Mutating an antibody Fv against a Coffea helical domain protein

The target is a bifunctional inhibitor/plant lipid transfer protein/seed storage helical domain-containing protein from Coffea.

Target sequence: MKASYLAVFAMLVLFLSDQPNVSIAVTCDPNALSPCASAFTSSVSQTCCIKIKEQKPCFCEYATNPKYRAFLDSPIAKKISKACNIPIPKCP

Starting design: VH: QVQLVESGGGVVQPGRSLRLSCAASGFDFDTDLMHWIRQSPGKGLEWVAIIIPFNWGQYYADSVKGRFTISRDNSKNTLYLQMNSLRAEDTAVYYCAKTSFDSEPDYDAMDVWGQGTTVTVSS VL: DIQMTQSPSTLSTSVGDRVTITCRASQSVDDELAWYQQKPGKAPKLLIYKASTLQSGVPSRFSGSGSGTEFTLTISSLQPDDFATYYCQQTKNGYTFGQGTKLEIK

Computed backbone of the complex, before any changes:
């Protein structure tokens, strides 16, 4: 194998590993939390906890709507937070 | 004052359809949990369905799953129960009820009920 | 499914008596239990939620106790307005009512 192929491969690896910090893009959509609806009728599902973790960066955006803020402050939201071991962010 | 008023009950033949309405007033309908409950002499009180706010979904008792549909129109403050393929055992007084998001309702206890509407399914 | 069994089915009693109604769940419902009162031709009225918490406006002669599978509703001194049918309801997994306890004048 020619040394030039190894050098090109090494440069490609260094370039890929030198990527800027990639923010996880999450689409903020309260409907993504719909798997948490089972908490009202039974237990908190593992799918609910996965979606809570995924949507966590969006919670303070949701809290700008008074209806979602009331839900996020509710006892059912505390039940979900405890079951998932994921604190609900405090929003100013 | 908080009020729920059911309508749309009547006498129908088995296999037919009927739609119940529940008009709500005096509270923020959009965020409260809404239920249908029915009561018959043979089975007593039986929970039928719940609709979850924020378009999170609906849940049904096994006895009505696939035949009944709960829905709501937030612009009219109205809850609905579409009842298809009705059977004699669906004969009951149907109540709508709500659970509030105040500091107590961890547990969906139904703090306000309507007066009920009667559905009779008979040949 | 969680089944709820009330006892007794009917209780004959007198004004001033202490009344105890029991509710048994087929599996643990923790404290997720409510009590309702229903008079003929009327909708049920919430009395107690979370096993022991009194709903606003309900007289203090009503009390609830228990957890897990065994629950009681107690009326410390029965009044004429208390003759009704009483239902328990679990909300831990689904929503299941007991069959009711009718409280009648002796």
């Amino acid at each position: 194998m020619k040394a030039s192929y190894l050098a090109v491969f090494a440069m490609l690896v260094l370039f890929l590993s030198d990527q800027p910090n990639v923010s996880i893009a999450v689409t903020c959509d309260p409907n993504a939390l719909s798997p948490c609806a089972s908490a009202f009728t039974s237990s908190v599902s593992q799918t609910c906890c996965i979606k809570i973790k995924e949507q966590k960066p969006c919670f303070c955006e949701y809290a700008t709507n008074p209806k979602y803020r009331a839900f996020l402050d509710s006892p059912i939201a505390k039940k979900i937070s405890k079951a998932c071991n994921i604190p609900i962010p405090k929003c100013p | 004052q908080v009020q729920l008023v059911e309508s749309g009950g009547g006498v129908v033949q088995p296999g037919r359809s009927l739609r119940l309405s529940c008009a709500a007033s005096g509270f923020d309908f959009d965020t409260d949990l809404m239920h249908w409950i029915r009561q018959s002499p043979g089975k007593g009180l039986e929970w039928v369905a719940i609709i979850i706010p924020f378009n999170w979904g609906q849940y049904y008792a096994d006895s009505v799953k696939g035949r009944f549909t709960i829905s709501r129109d937030n612009s009219k403050n109205t809850l609905y129960l579409q009842m298809n393929s009705l059977r004699a055992e669906d004969t009951a007084v149907y109540y709508c009820a709500k659970t509030s998001f105040d500091s107590e309702p961890d547990y969906d206890a139904m703090d306000v009920w309507g007066q009920g509407t009667t559905v009779t399914v008979s040949s | 499914d969680i089944q709820m069994t009330q006892s007794p089915s009917t209780l004959s009693t007198s004004v001033g008596d202490r009344v105890t109604i029991t509710c048994r769940a087929s599996q643990s419902v923790d404290d997720e239990l409510a009590w309702y009162q229903q008079k003929p031709g009327k909708a049920p009225k919430l009395l107690i939620y979370k096993a022991s918490t009194l709903q606003s406006g309900v007289p203090s002669r009503f009390s609830g106790s228990g957890s897990g599978t065994e629950f009681t509703l107690t009326i410390s001194s029965l009044q004429p307005d208390d003759f009704a049918t009483y239902y328990c309801q679990q909300t831990k997994n689904g929503y299941t009512f007991g069959q009711g306890t009718k409280l009648e004048i002796k």

All structures and outcomes here are model predictions, not experimental measurements.

1. Heavy-chain Phe54→Leu/light-chain Tyr95→Thr, numbered sequentially along each chain. Phe54 rests against target Lys67, Tyr68 and Phe71, and Tyr95 hydrogen-bonds to the backbone of target Phe40. Against the starting design, the computed outcome is negative for binding. The mutant has no reliable bound structure, so the cost of removing aromatic rings beside aromatic target residues is only an inference. The starting sequence remains the working design.

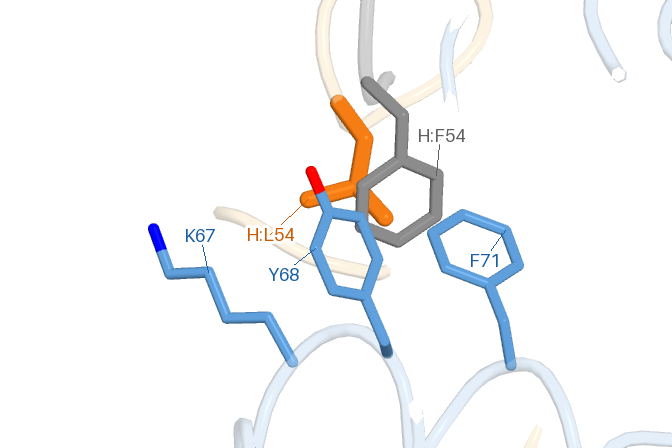
Heavy-chain Phe54→Leu, with the old side chain in gray, the new one in orange, and target Lys67, Tyr68 and Phe71 in blue. Throughout, dashed lines are the polar contacts of just the one model drawn; the description keeps to bonds found in a majority of the models.

2. Heavy-chain Trp56→Asn/Asp108→Leu. Trp56 hydrogen-bonds to the backbone of target Pro30 and covers target Leu33, Ser34, Cys36, Ala37, Phe40 and Phe71. Asp108 only grazes target Phe40. When these mutations enter the working design, predicted binding is weakened. The new contacts are uncertain, but asparagine is probably too small and polar to replace a broad indole ring.

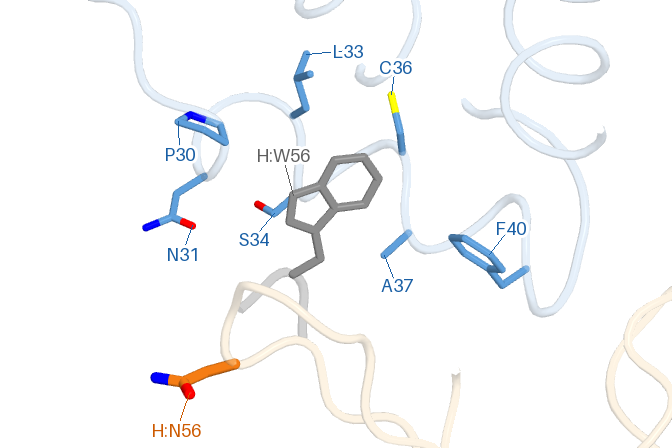
Heavy-chain Trp56→Asn, overlaid on the working design's pose, near target Pro30, Leu33, Ala37 and Phe40.

3. Light-chain Lys92→Arg/Gly94→Ala. Lys92 brushes target Thr41 and Ser42, while Gly94 shares a main-chain hydrogen bond with that threonine. With both mutations in place, modelled binding is weaker than for the working design. No dependable placement emerges. An added methyl at position 94 may hinder the close approach of the backbones, though the arginine could also contribute.

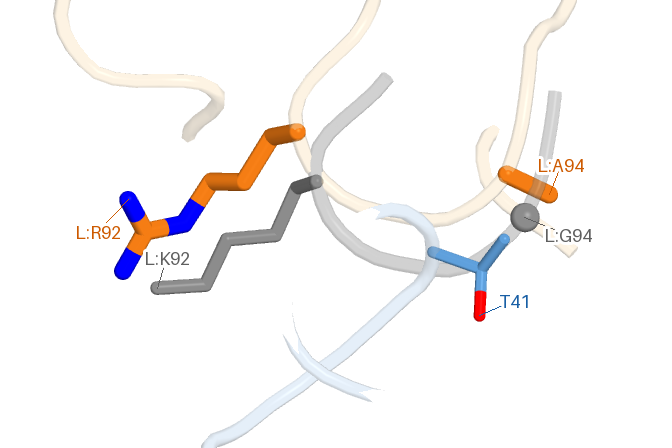
Light-chain Lys92→Arg/Gly94→Ala beside target Thr41.

4. Heavy-chain Trp56→Tyr/light-chain Tyr95→Ser. Trp56 spans the target surface from Pro30 to Phe40 and reaches target Phe71, and Tyr95 bonds to the target Phe40 backbone. For this mutant, predicted affinity falls relative to the working design. Its binding geometry is unresolved. Tyrosine may be an incomplete substitute for the indole, serine may leave a gap, or both.

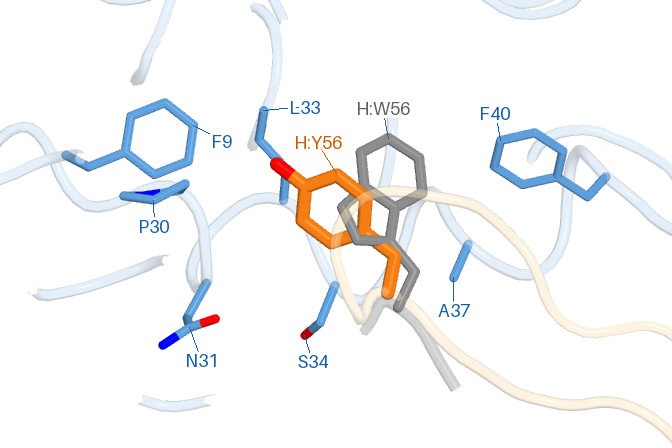
Heavy-chain Trp56→Tyr with target residues including Pro30, Leu33, Ala37 and Phe40.

5. Heavy-chain Thr31→His/Asn55→Gln. Thr31 lies against target Lys67, and Asn55 has no consistent partner. The predicted effect on the working design is lower affinity. There are no trustworthy new contacts to explain this, though histidine may be too bulky beside the lysine.

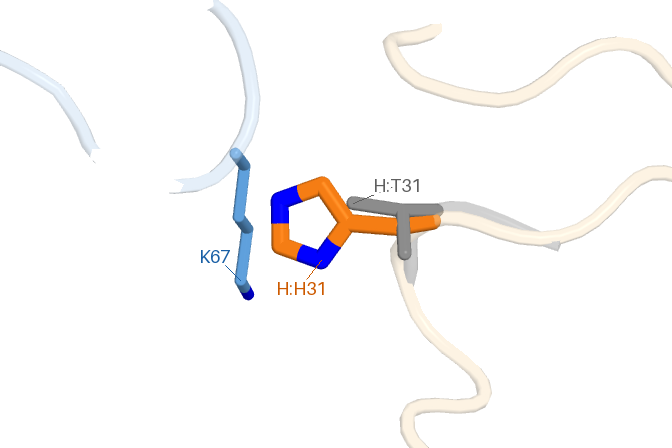
Heavy-chain Thr31→His, overlaid on the working design's pose, beside target Lys67.

6. Heavy-chain Thr31→Asn/Phe54→Gln/Tyr107→His. Thr31 meets target Lys67, Phe54 meets target Lys67, Tyr68 and Phe71, and Tyr107 makes no lasting contact. Compared with the working design, the computed result is negative for binding. The mutant cannot be placed with confidence. One plausible cost is putting a polar amide against the target's aromatic patch.

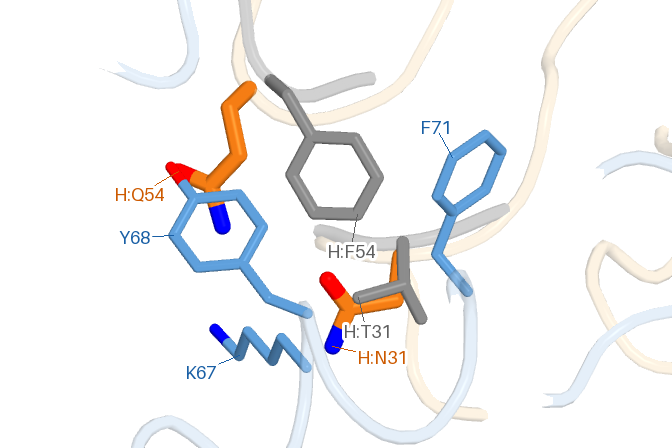
Heavy-chain Thr31→Asn/Phe54→Gln, overlaid on the working design's pose, with target Lys67, Tyr68 and Phe71.

7. Heavy-chain Ile52→Val/Phe54→Leu. Ile52 sits on target Ala37 and Phe40, and Phe54 on target Lys67, Tyr68 and Phe71. When the pair is introduced into the working design, modelled binding weakens. The complex is poorly defined. Both replacements are hydrophobic but smaller, which suggests that size and shape matter here as well as hydrophobicity.

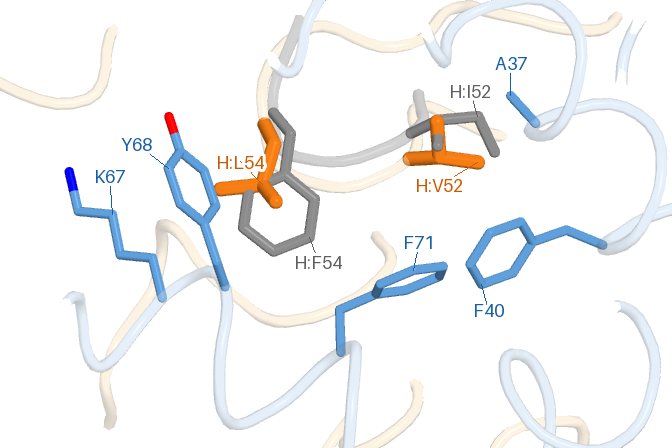
Heavy-chain Ile52→Val/Phe54→Leu with target Ala37, Phe40, Lys67, Tyr68 and Phe71.

8. Heavy-chain Phe101→Leu/Asp108→Leu, both in CDR-H3. Phe101 contacts target Phe40 and Phe71, while Asp108 skims target Phe40. With the leucines in place, predicted binding is stronger than for the working design. Leu101 only grazes target Ala70, and Leu108 settles against target Ile76. Elsewhere, heavy-chain Trp47 gains contact with target Thr41, heavy-chain Tyr59 leans on target Ser38, and heavy-chain Asp106 forms a salt bridge with target Lys78. Removing a charge beside a nonpolar surface may help, as may a resettling of the loop, but neither mutation is isolated. Both are carried forward.

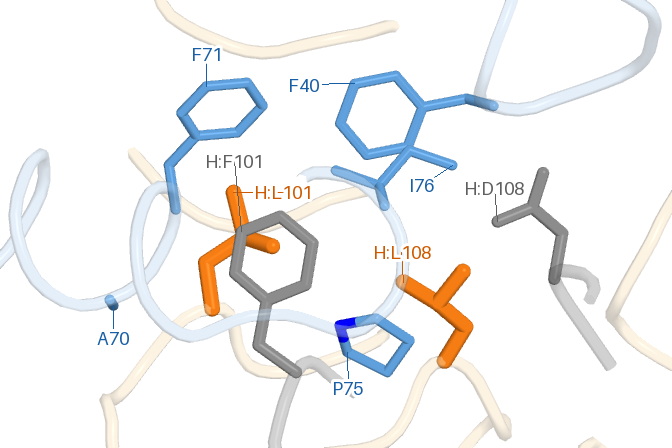
Heavy-chain Phe101→Leu/Asp108→Leu with target Phe40, Ala70, Phe71, Pro75 and Ile76.

9. Heavy-chain Ile52→Ala/Ser103→Thr. Ile52 bridges target Ala37 and Phe40, and Ser103 has no stable contact. Expected affinity falls relative to the working design. Ala52 keeps only target Phe40, which heavy-chain Pro53 now also touches, and Thr103 reaches target Ala70 and Asp73. Light-chain Lys92 loses its hydrogen bond to target Lys79, and light-chain Asn93 leaves target Ser42. Thinner packing at position 52 and the light-chain losses probably outweigh the gains.

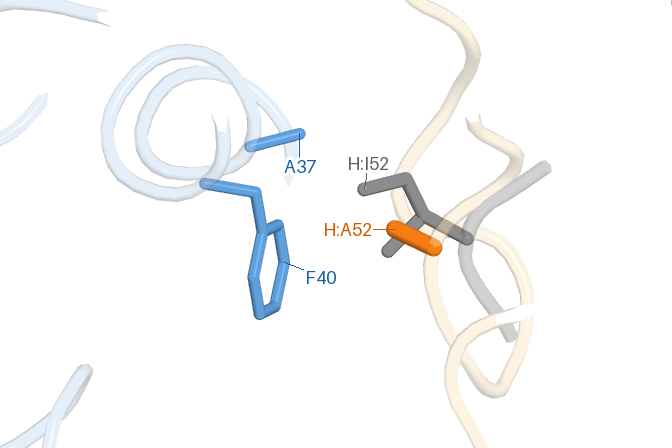
Heavy-chain Ile52→Ala with target Ala37 and Phe40.

10. Heavy-chain Asp102→Met/light-chain Glu32→Asp. Asp102 lightly touches target Ala70, as Glu32 does target Pro75. The pair leaves the working design's predicted affinity essentially unchanged. Met102 rests on target Ala70 and heavy-chain Leu108 gains target Phe40, while the shorter Asp32 has no regular partner. These changes may be minor or may cancel. Neither mutation is kept.

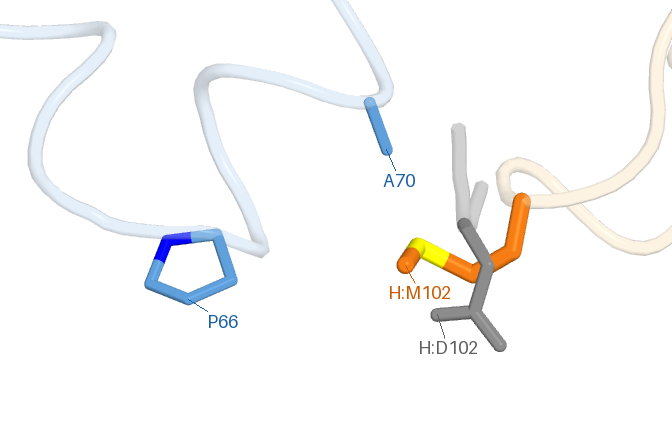
Heavy-chain Asp102→Met with target Pro66 and Ala70.

11. Light-chain Lys92→Tyr/Asn93→Gln/Tyr95→Phe, all in CDR-L3. Lys92 makes a backbone hydrogen bond to target Lys79, Asn93 touches target Ser42, and Tyr95 bonds to the target Phe40 backbone. Against the working design, the computed outcome is positive for binding. Tyr92 retains the backbone bond, Gln93 keeps target Ser42 and adds a hydrogen bond to the target Ser43 backbone, and Phe95 lies against target Phe40. Heavy-chain Leu101 and Leu108 gain target Phe71 and Phe40, respectively. Heavy-chain Trp56 trades packing with target Leu33 and Ala37 for Pro30, and light-chain Gly94 loses its bond to target Thr41. Glutamine's longer reach and more nonpolar packing around target Phe40 may explain the gain. All three mutations join the working design.

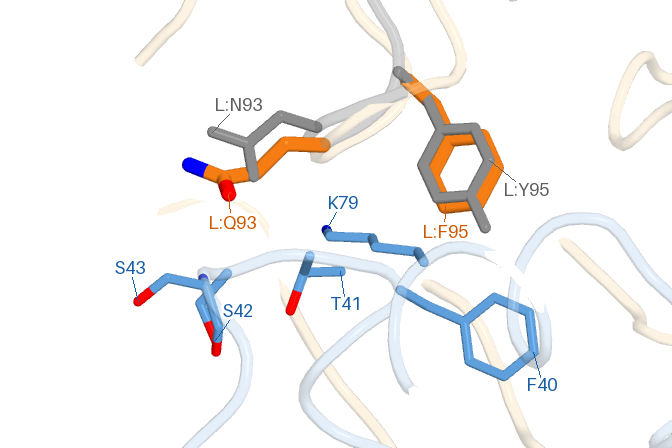
Light-chain Asn93→Gln/Tyr95→Phe with target Phe40, Thr41, Ser42, Ser43 and Lys79.

12. Heavy-chain Ser103→Pro/light-chain Glu32→Gln. Ser103 just reaches target Asp73, and Glu32 now rests on target Pro75. When these mutations enter the working design, predicted binding improves. Pro103 has no persistent contact, and Gln32 stays on target Pro75. Target Lys79 gains packing from light-chain Tyr92 and a hydrogen bond from light-chain Gln93. Proline may stiffen CDR-H3, and a neutral amide may suit the nonpolar target Pro75 better than a carboxylate does. Both are carried forward.

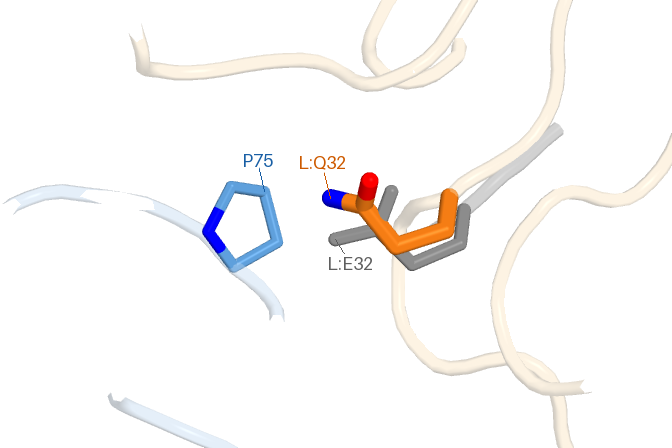
Light-chain Glu32→Gln beside target Pro75.

13. Heavy-chain Asp32→Thr/Phe54→Gln/Asn55→Phe. Asp32 forms a salt bridge with target Lys67, Phe54 covers target Lys67, Tyr68 and Phe71, and Asn55 has no settled partner. With these mutations in place, modelled binding is far weaker than for the working design. Thr32 loses the bridge, Gln54 merely brushes target Lys67, and Phe55 meets target Asn31. Heavy-chain Trp56 gives up its hydrogen bond and packing at target Pro30 for Leu33 and Ala37. Heavy-chain Ile52 loses target Ala37, while heavy-chain Leu101 gains target Ser74. Losing both the charge pair and the ring around target Lys67 is the likely cost.

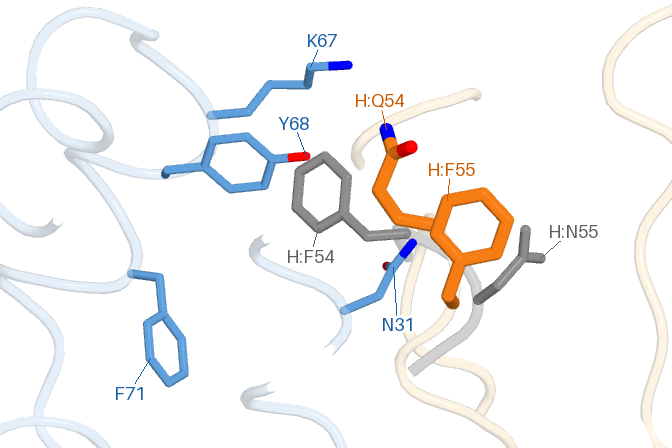
Heavy-chain Phe54→Gln/Asn55→Phe with target Asn31, Lys67, Tyr68 and Phe71.

14. Heavy-chain Phe54→Gln/Asn55→Phe/Asp102→Thr. Phe54 starts on target Lys67, Tyr68 and Phe71, Asn55 lacks a firm contact, and Asp102 grazes target Lys67. For this mutant, predicted affinity falls relative to the working design. Gln54 keeps the ring's partners and hydrogen-bonds to the target Lys67 backbone, while Phe55 and Thr102 make only glancing contacts. Heavy-chain Trp56 again loses target Pro30, and heavy-chain Ile52 loses target Ala37, so the shared mutations appear to disturb their CDR-H2 neighbours. The drop is smaller than in mutant 13, consistent with a benefit from retaining heavy-chain Asp32.

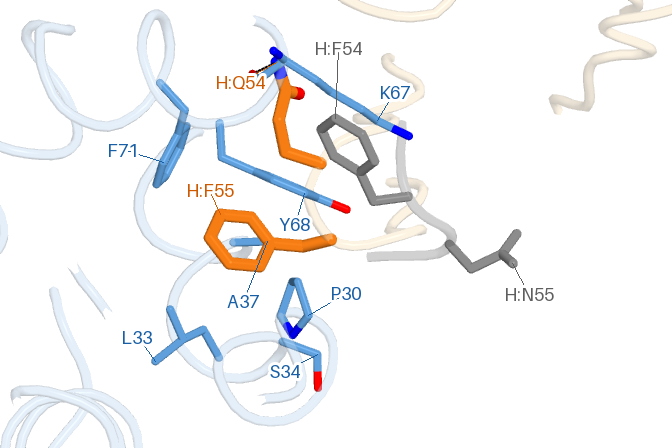
Heavy-chain Phe54→Gln/Asn55→Phe with target residues including Pro30, Ala37, Lys67, Tyr68 and Phe71.

15. Heavy-chain Phe54→Trp/Leu101→His/Leu108→Val. Phe54 touches target Lys67, Tyr68 and Phe71, Leu101 touches target Phe71, and Leu108 spans target Phe40 and Pro75. Together the mutations lower the working design's computed affinity. Trp54 loses target Phe71, His101 holds no stable contact, and Val108 keeps only target Phe40. Heavy-chain Leu33 and Pro53 also leave target Phe71, although heavy-chain Tyr107 picks up that residue and target Ala70. Heavy-chain Trp56 exchanges target Tyr68 for Ala37. Poorer enclosure of target Phe71 is a plausible cause.

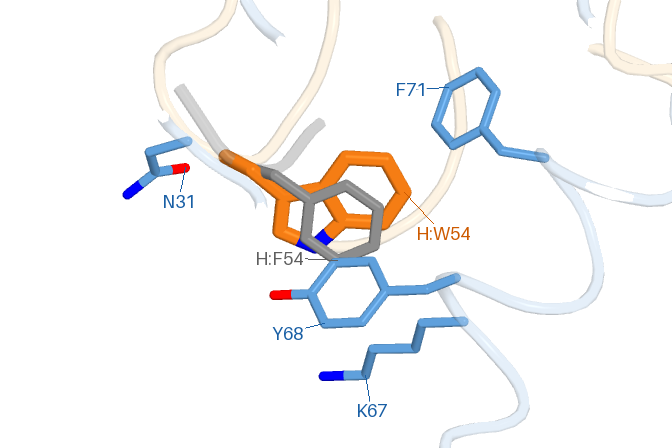
Heavy-chain Phe54→Trp with target Asn31, Lys67, Tyr68 and Phe71.

The best design overall is mutant 12, which carries heavy-chain Phe101→Leu/Ser103→Pro/Asp108→Leu and light-chain Glu32→Gln/Lys92→Tyr/Asn93→Gln/Tyr95→Phe. Its predicted binding is far better than that of the starting design, and its interface is modelled with moderate confidence.

Final design: VH: QVQLVESGGGVVQPGRSLRLSCAASGFDFDTDLMHWIRQSPGKGLEWVAIIIPFNWGQYYADSVKGRFTISRDNSKNTLYLQMNSLRAEDTAVYYCAKTSLDPEPDYLAMDVWGQGTTVTVSS VL: DIQMTQSPSTLSTSVGDRVTITCRASQSVDDQLAWYQQKPGKAPKLLIYKASTLQSGVPSRFSGSGSGTEFTLTISSLQPDDFATYYCQQTYQGFTFGQGTKLEIK

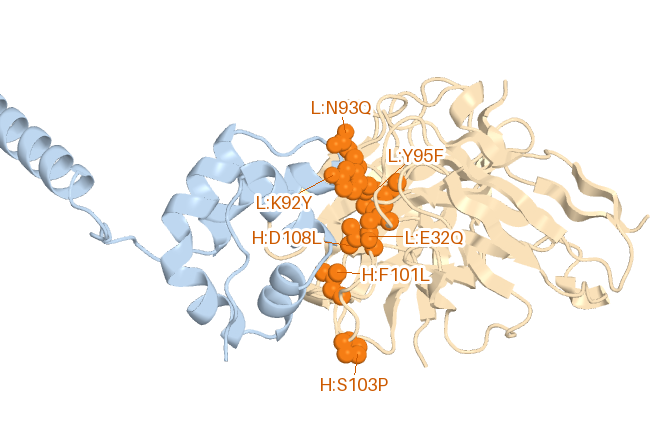
The final complex, with the target in pale blue, the binder in pale orange, and side chains that differ from the start as orange spheres.

The predictions favor a fitted hydrophobic surface around target Phe40 and Phe71. Heavy-chain Leu33, Ile52, Leu101 and Leu108 supply aliphatic packing, and heavy-chain Phe54 and Trp56 and light-chain Phe95 supply rings. Nearby, heavy-chain Trp47 and Tyr59 cover target Thr41.

Around this core, the favored design places acidic heavy-chain Asp32 at target Lys67 and neutral light-chain Gln32 at target Pro75. Light-chain Tyr92 and Gln93 engage target Lys79, and light-chain Gly94 bonds backbone to backbone with target Phe40. Heavy-chain Pro103 may help through loop shape alone.

Every mutant combines mutations, so individual preferences remain inferences. With that limit, the predictions argue against shrinking heavy-chain Ile52, replacing heavy-chain Phe54 or Trp56 even with the other aromatics tried, removing the charge of heavy-chain Asp32, or putting a small polar residue at light-chain position 95.